# Editing a helical minibinder against a cupredoxin loop site

A phenylalanine, set in a loop between a lysine and a histidine, is the most distinctive residue of this site on a cupredoxin domain-containing protein. The surrounding loops add a second phenylalanine and several acidic side chains. The binder is a 76-residue minibinder that faces them with two helices.

Target sequence: MARPKTFQTLLLASGLILTVGACSPPAGPTPSPSSTMTMDMGSSSQATIHVKDFAFTGANSAAAGTRISVMNMDGEAHSVTADDGSFDVTVQPGKTLDFTVPAKPGTYTYHCKFHADMHGTLTVR

Starting design: DLVMEYYEQIQEVGKSIRLANRRIRELKREYRRVRRGSRRGREIMREIRKLMRRVSENEGFLRELIMKFMIAILLQ

The predicted pose of the binder on its target:
Amino acid sequence: MARPKTFQTLLLASGLILTVGACSPPAGPTPSPSSTMTMDMGSSSQATIHVKDFAFTGANSAAAGTRISVMNMDGEAHSVTADDGSFDVTVQPGKTLDFTVPAKPGTYTYHCKFHADMHGTLTVR
Amino acid sequence: DLVMEYYEQIQEVGKSIRLANRRIRELKREYRRVRRGSRRGREIMREIRKLMRRVSENEGFLRELIMKFMIAILLQ
């Protein structure tokens, strides 16, 4: 169900509202790699999906039935939502949450349910 | 519970659009202060274009969510 990011509902280019306070999230402007002394290991023994600058990076595979982390480095909420519905986690700004990888091996495409342009893939072995 | 899920998505998408538009305005102000043709100027324009695309896509997405929300209310 991954729609092309160019789905054409662009006809409604107006109608922006400023309802909620325009709070700038306190998240830092950069995903600093200096938070730890480990060289480029970002993740520990547990795989970690990184969400930064409205993109999914980091881990793209995990063993079936194991835990995987989602680290949201942005100042907005994001989700890791499987296109087939097998997982759905929402991660608030600056937080890290874990979920259990599906038990069935395979390739799972996923998206953020708040941002139409965010997609990723998790290979479960 | 579908109604509440769409409502929450609508709120988050709407907030994201407003934040992106504010950032675009900030970047446009900075762009007026940089040297024309500079590396910084090109970086600012690239970021503005990225944000404008995000806003455009999310505005379409928001409209779809609002339609689904209204349909979910009618089917309750």
């Amino acid at each position: 169900m991954a729609r092309p990011k160019t789905f054409q509902t662009l006809l409604l280019a107006s109608g922006l509202i400023l309802t909620v306070g325009a709070c700038s999230p306190p998240a830092g402007p950069t995903p600093s790699p200096s938070s730890t002394m480990t060289m480029d290991m970002g993740s520990s023994s547990q795989a970690t999906i990184h969400v930064k600058d409205f993109a999914f990076t980091g881990a793209n595979s995990a063993a079936a039935g194991t835990r995987i982390s989602v680290m949201n480095m942005d100042g907005e909420a994001h989700s890791v939502t499987a296109d087939d519905g097998s997982f759905d986690v929402t991660v608030q700004p600056g937080k890290t949450l874990d979920f259990t990888v599906p038990a069935k091996p395979g390739t799972y495409t996923y998206h953020c349910k708040f941002h139409a342009d965010m997609h990723g893939t998790l290979t479960v072995r | 519970d579908l109604v509440m899920e769409y409502y929450e998505q609508i709120q988050e998408v709407g907030k994201s659009i407003r934040l992106a538009n504010r950032r675009i305005r900030e970047l446009k102000r900075e762009y007026r202060r940089v040297r024309r043709g500079s590396r910084r100027g090109r970086e600012i324009m690239r970021e503005i274009r990225k944000l404008m695309r995000r806003v455009s896509e999310n505005e379409g997405f928001l409209r779809e969510l609002i339609m689904k929300f209204m349909i979910a209310i009618l089917l309750q």

Every structure and binding effect described here is predicted by computation, not measured.

In the starting model, binder helix 1 lays Q9, E12 and V13 against that phenylalanine, target F114, while binder S16 and L19 meet target E76. Helix 2 runs past target D53 and F54 toward target D117, A116 and K113. Each mutant is made from the working design, the best so far, and compared with it.

## E57->L

Replacing glutamate 57 on binder helix 2 with leucine is predicted to improve binding. The glutamate sits close to target D117, putting two negative charges side by side. Leucine rests against that same aspartate, and the pose shifts. The gain plausibly comes from removing repulsion while still filling the space. L57 enters the working design.

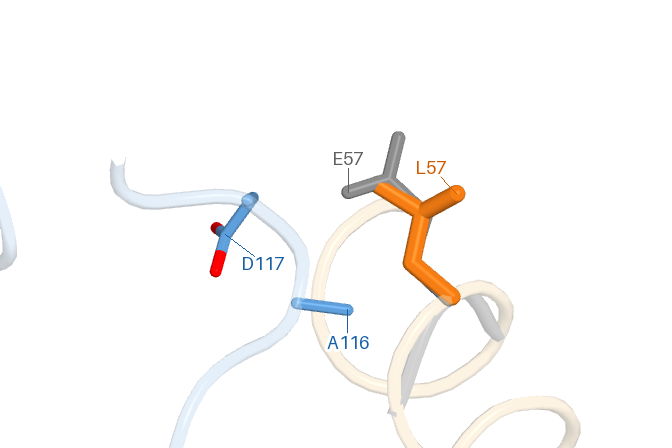
Binder E57->L beside target A116 and D117, with the old side chain in gray, the new one in orange and target residues in blue. In every panel, a dashed line is a polar contact in that particular model; a bond that most other predictions lack is treated as absent in the text.

## K50->S

With serine in place of lysine 50 on binder helix 2, predicted affinity falls. The lysine forms a salt bridge with target D53. Serine, short and neutral, finds no lasting partner, and the binder shifts. Losing the charge pair is the likely cost, and K50 stays.

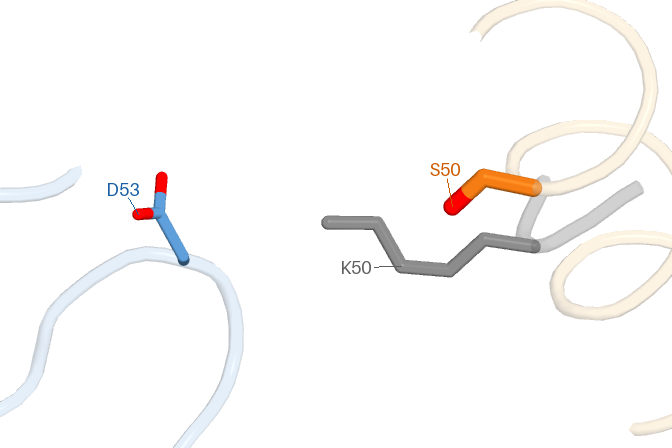
Binder K50->S, shown with target D53.

## E59->W

The E59->W mutant, also on helix 2, ranks far lower. Neither glutamate nor tryptophan keeps a steady contact with the target here, so direct contacts do not explain the result. The pose moves, however, and binder N58 loses its hydrogen bond to the backbone of target A116. The bulky ring may act indirectly, by changing how the helix is seated. The edit is dropped.

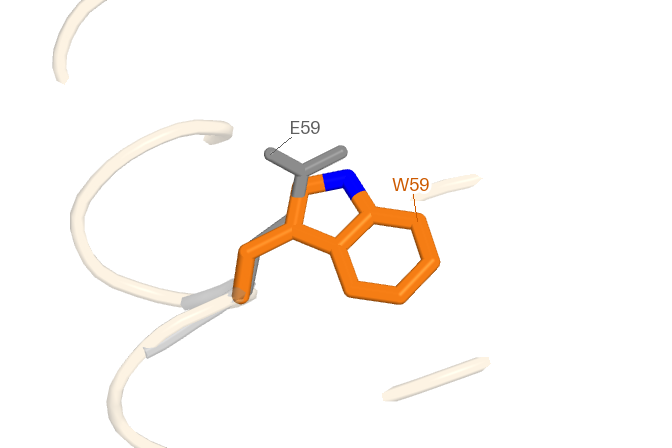
Binder E59->W, with no target residue near enough to be drawn.

## N58->Y

Changing binder asparagine 58 to tyrosine is expected to reduce affinity greatly. From helix 2, the asparagine hydrogen-bonds to the backbone of target A116. With tyrosine, the binder cannot be placed reliably, leaving no new contacts to interpret. A large ring probably cannot stand in for a compact amide so close to the target's main chain. N58 is retained.

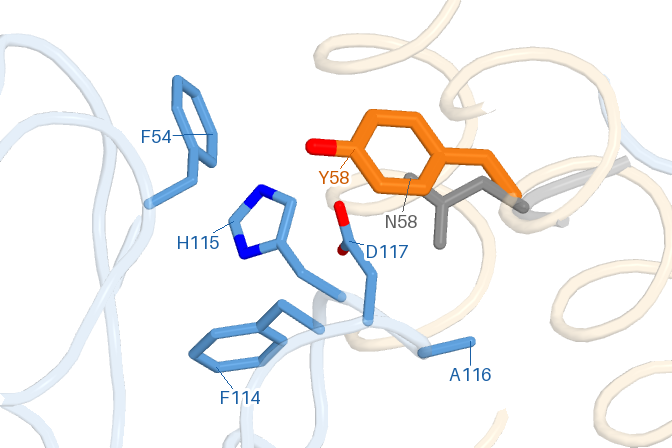
Binder N58->Y among target F54, F114, H115, A116 and D117.

## E12->K

The charge reversal E12->K on binder helix 1 comes out far behind in the prediction. The glutamate lies against target F114, whereas the lysine mutant yields no dependable arrangement of the complex. A positive charge near target K113 could be unfavorable, though the position may also depend on glutamate's particular shape. The working design keeps E12.

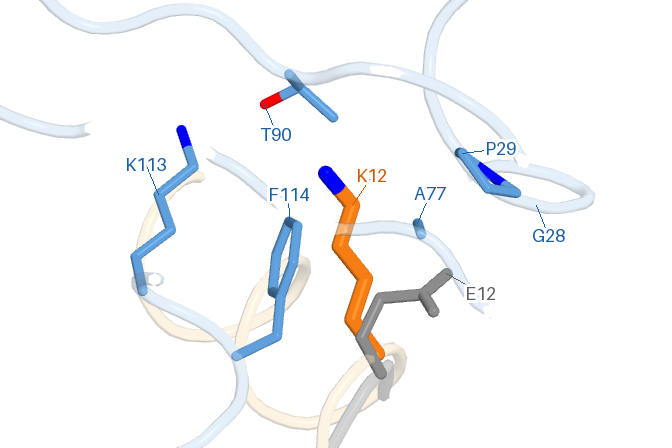
Binder E12->K with nearby target residues, including A77, K113 and F114.

## F61->W

Tryptophan in place of phenylalanine 61 on binder helix 2 leaves predicted affinity about unchanged. The phenylalanine touches target K113, F114 and A116. In a shifted pose, tryptophan keeps the A116 contact and hydrogen-bonds to the K113 backbone, but no longer packs against K113 or F114. The new bond and the lost packing may roughly cancel. The edit is not carried forward.

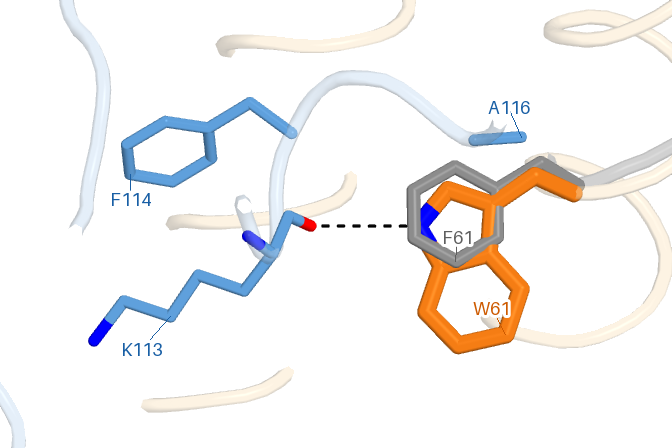
Binder F61->W next to target K113, F114 and A116.

## V13->I

On binder helix 1, V13->I is predicted to impair binding severely. Both valine and isoleucine contact target F114, but the pose changes and binder F61 loses its contact with target K113. This suggests a tight space, where even one added carbon displaces the binder enough to affect the other helix. The edit is discarded.

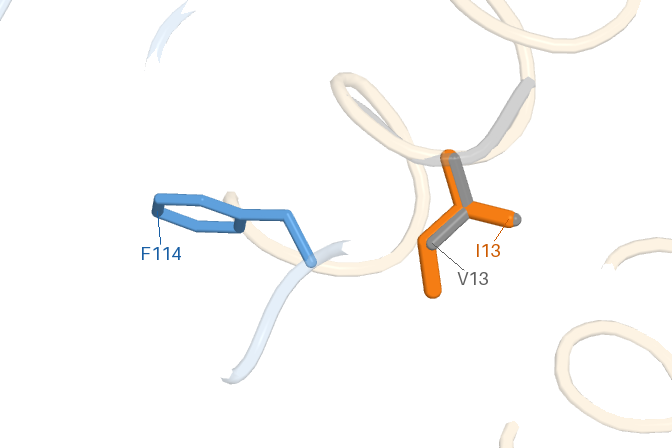
Binder V13->I beside target F114.

## R54->K

Predicted affinity falls steeply when arginine 54 on binder helix 2 becomes lysine. Arginine lies against target F54. Lysine keeps that contact and adds a salt bridge with target E76, while the shifted pose brings binder F61 against target H115.

These apparent gains do not account for the outcome. One possibility is that arginine's flat guanidinium group suits the aromatic ring better than lysine's small amine does. R54 stays.

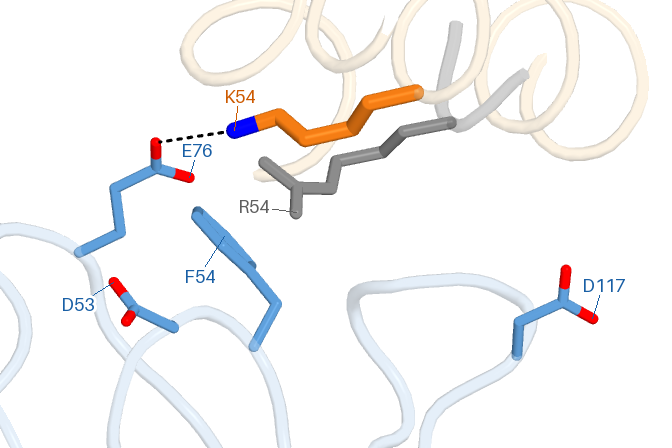
Binder R54->K amid target D53, F54, E76 and D117.

## F61->Y

Tyrosine at binder position 61 comes out ahead in the prediction. The pose adjusts, and the ring preserves phenylalanine's packing with target K113, F114 and A116 while gaining a hydrogen bond to the K113 backbone. Tryptophan also makes such a bond but gives up packing, so tyrosine's advantage seems to lie in having both. Y61 joins L57 in the working design.

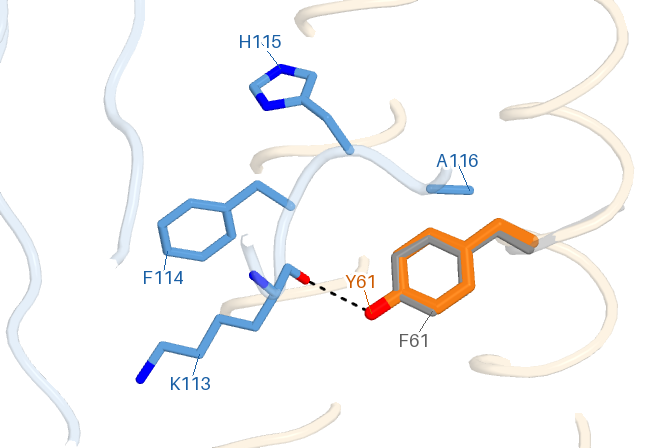
Binder F61->Y with target K113, F114, H115 and A116.

## S16->D

Aspartate in place of serine 16 on binder helix 1 ranks much lower. The serine hydrogen-bonds to target E76 and H115, a role suited to a hydroxyl that can both donate and accept. The mutant has no trustworthy bound model. Aspartate normally cannot donate a hydrogen bond and would bring negative charge up to E76, which probably explains the loss. S16 is kept.

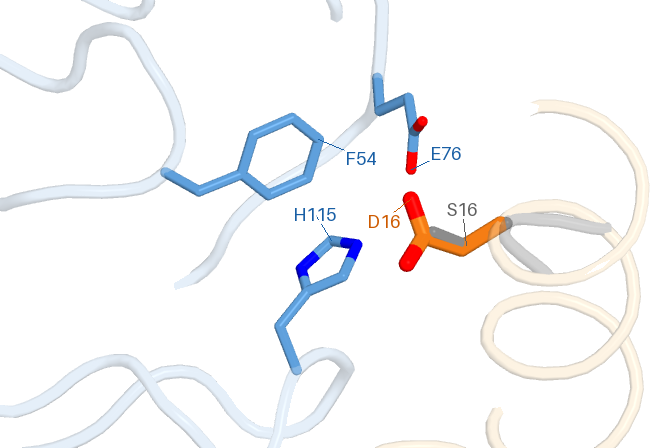
Binder S16->D near target F54, E76 and H115.

## E12->D

Shortening binder glutamate 12 to aspartate is expected to reduce affinity sharply. Both side chains touch target F114, so the contacts offer no clear reason. Taken with the lysine mutant, this suggests that negative charge is not enough, and that glutamate's length matters for how it lies along the ring. E12 remains.

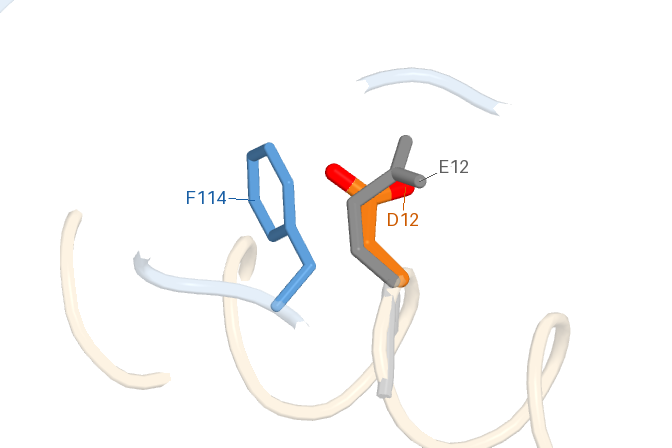
Binder E12->D alongside target F114.

## V13->Y

The V13->Y mutant on helix 1 comes out far behind in the prediction. Valine fits against target F114, but with tyrosine the binder's placement becomes uncertain. As with isoleucine, the likeliest reading is too little room for a larger side chain. The working design is unchanged.

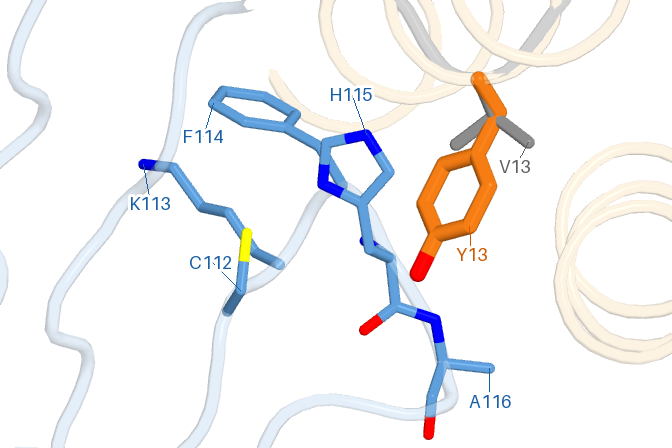
Binder V13->Y by the target loop from C112 to A116.

## R54->K with Y61 present

Made again, now on the design carrying Y61, R54->K ranks far lower. The pose shifts, and lysine once more keeps arginine's contact with target F54 and pairs with target E76. The same outcome in two backgrounds supports the inference that this position needs arginine's shape or hydrogen-bonding pattern as well as its charge. Arginine is retained.

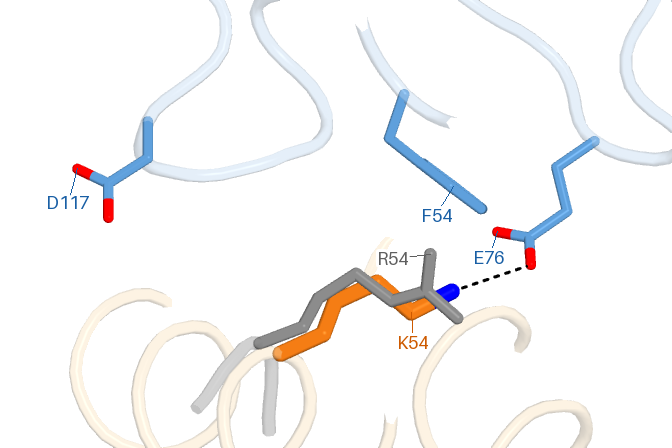
Binder R54->K with target F54, E76 and D117.

## Y61->K

Swapping binder tyrosine 61 for lysine is predicted to impair binding heavily. In the altered pose, lysine touches only target K113. The backbone hydrogen bond is gone, as is the packing with target F114 and A116. A flexible chain apparently cannot replace the broad ring, and its positive charge may sit poorly beside K113. Y61 stays.

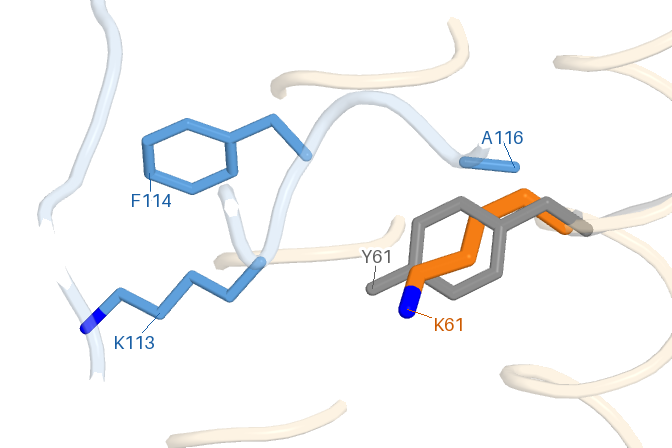
Binder Y61->K beside target K113, F114 and A116.

## V13->T

With threonine at binder position 13, predicted affinity rises. Where valine simply rests against target F114, threonine hydrogen-bonds to that residue's backbone. The pose shifts and contacts appear elsewhere: binder E8 meets target F114, binder R54 forms a salt bridge with target D53, and binder Y61 reaches target H115.

Threonine is close to valine in size, so it plausibly adds a polar bond without the crowding inferred for isoleucine and tyrosine. T13 is carried into the working design.

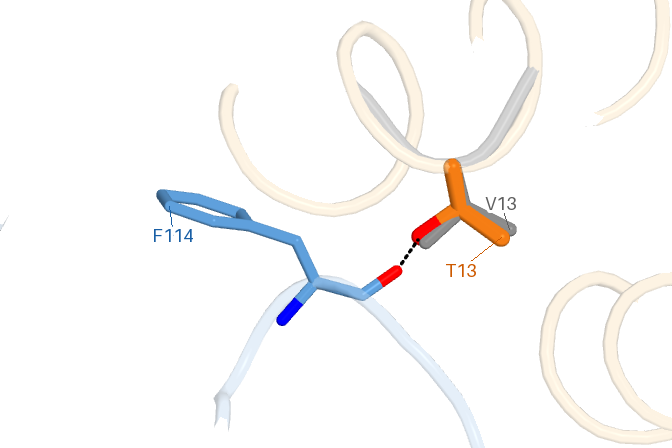
Binder V13->T next to target F114.

## Q9->M

On binder helix 1, Q9->M makes no appreciable difference to predicted binding. The pose moves, but methionine lies against target K113 and F114 just as glutamine does. The two are similar in length, which suggests that reach matters more here than polarity. The working design keeps Q9.

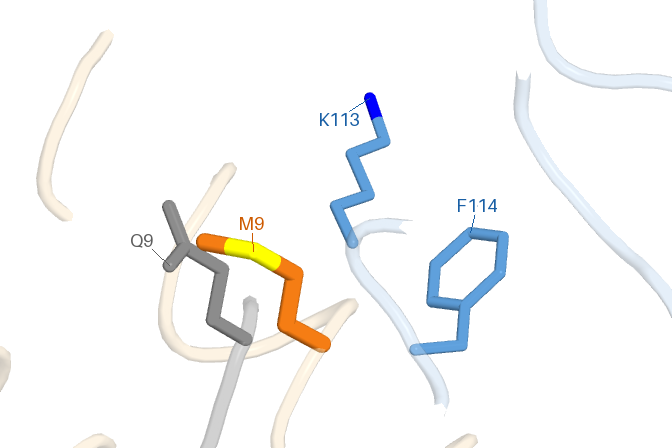
Binder Q9->M with target K113 and F114.

## The design with V13->T, E57->L and F61->Y

The best design overall carries these three edits. It ranks far higher than the starting design, and its interface is predicted with confidence.

Final design: DLVMEYYEQIQETGKSIRLANRRIRELKREYRRVRRGSRRGREIMREIRKLMRRVSLNEGYLRELIMKFMIAILLQ

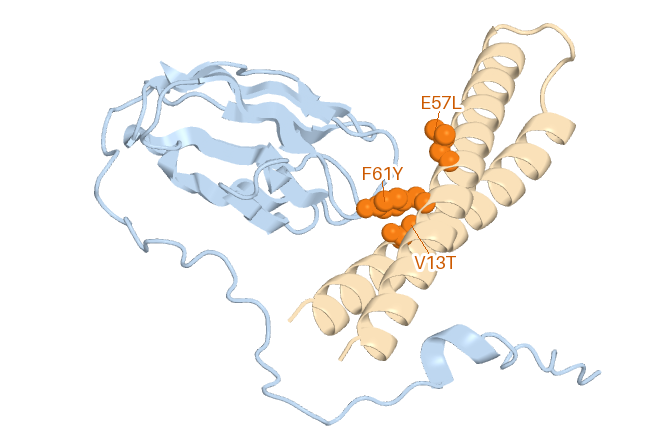
The whole final complex, with the target in pale blue, the binder in pale orange and the side chains that differ from the start as orange spheres.

## What this target wants from a binder

The predictions favor a close fit around the target loop from K113 to D117, combined with hydrogen bonds to its backbone. Binder T13, N58 and Y61 supply those bonds, to target F114, A116 and K113 respectively. Position 13 does best small and hydroxyl-bearing, position 58 as a compact amide, and position 61 as an aromatic ring that can bond while staying packed. Beside target F114, glutamate is favored at binder position 12, while position 9 accepts glutamine or methionine.

Toward the target's acidic residues, the models favor neutral or positive partners. Binder S16 bonds to target E76 and H115, and binder L57 lies against target D117, which also pairs with binder R53 in the final model. Binder K50 and R54 both form salt bridges with target D53, and R54 also rests on target F54.

The predictions disfavor acidic residues at binder positions 16 and 57, extra bulk at 13 and 58, and loss of the lysine at 50 or the ring at 61. They also argue against assuming that mild-looking edits are safe: E12->D, R54->K and, away from direct contact, E59->W all carry large predicted costs.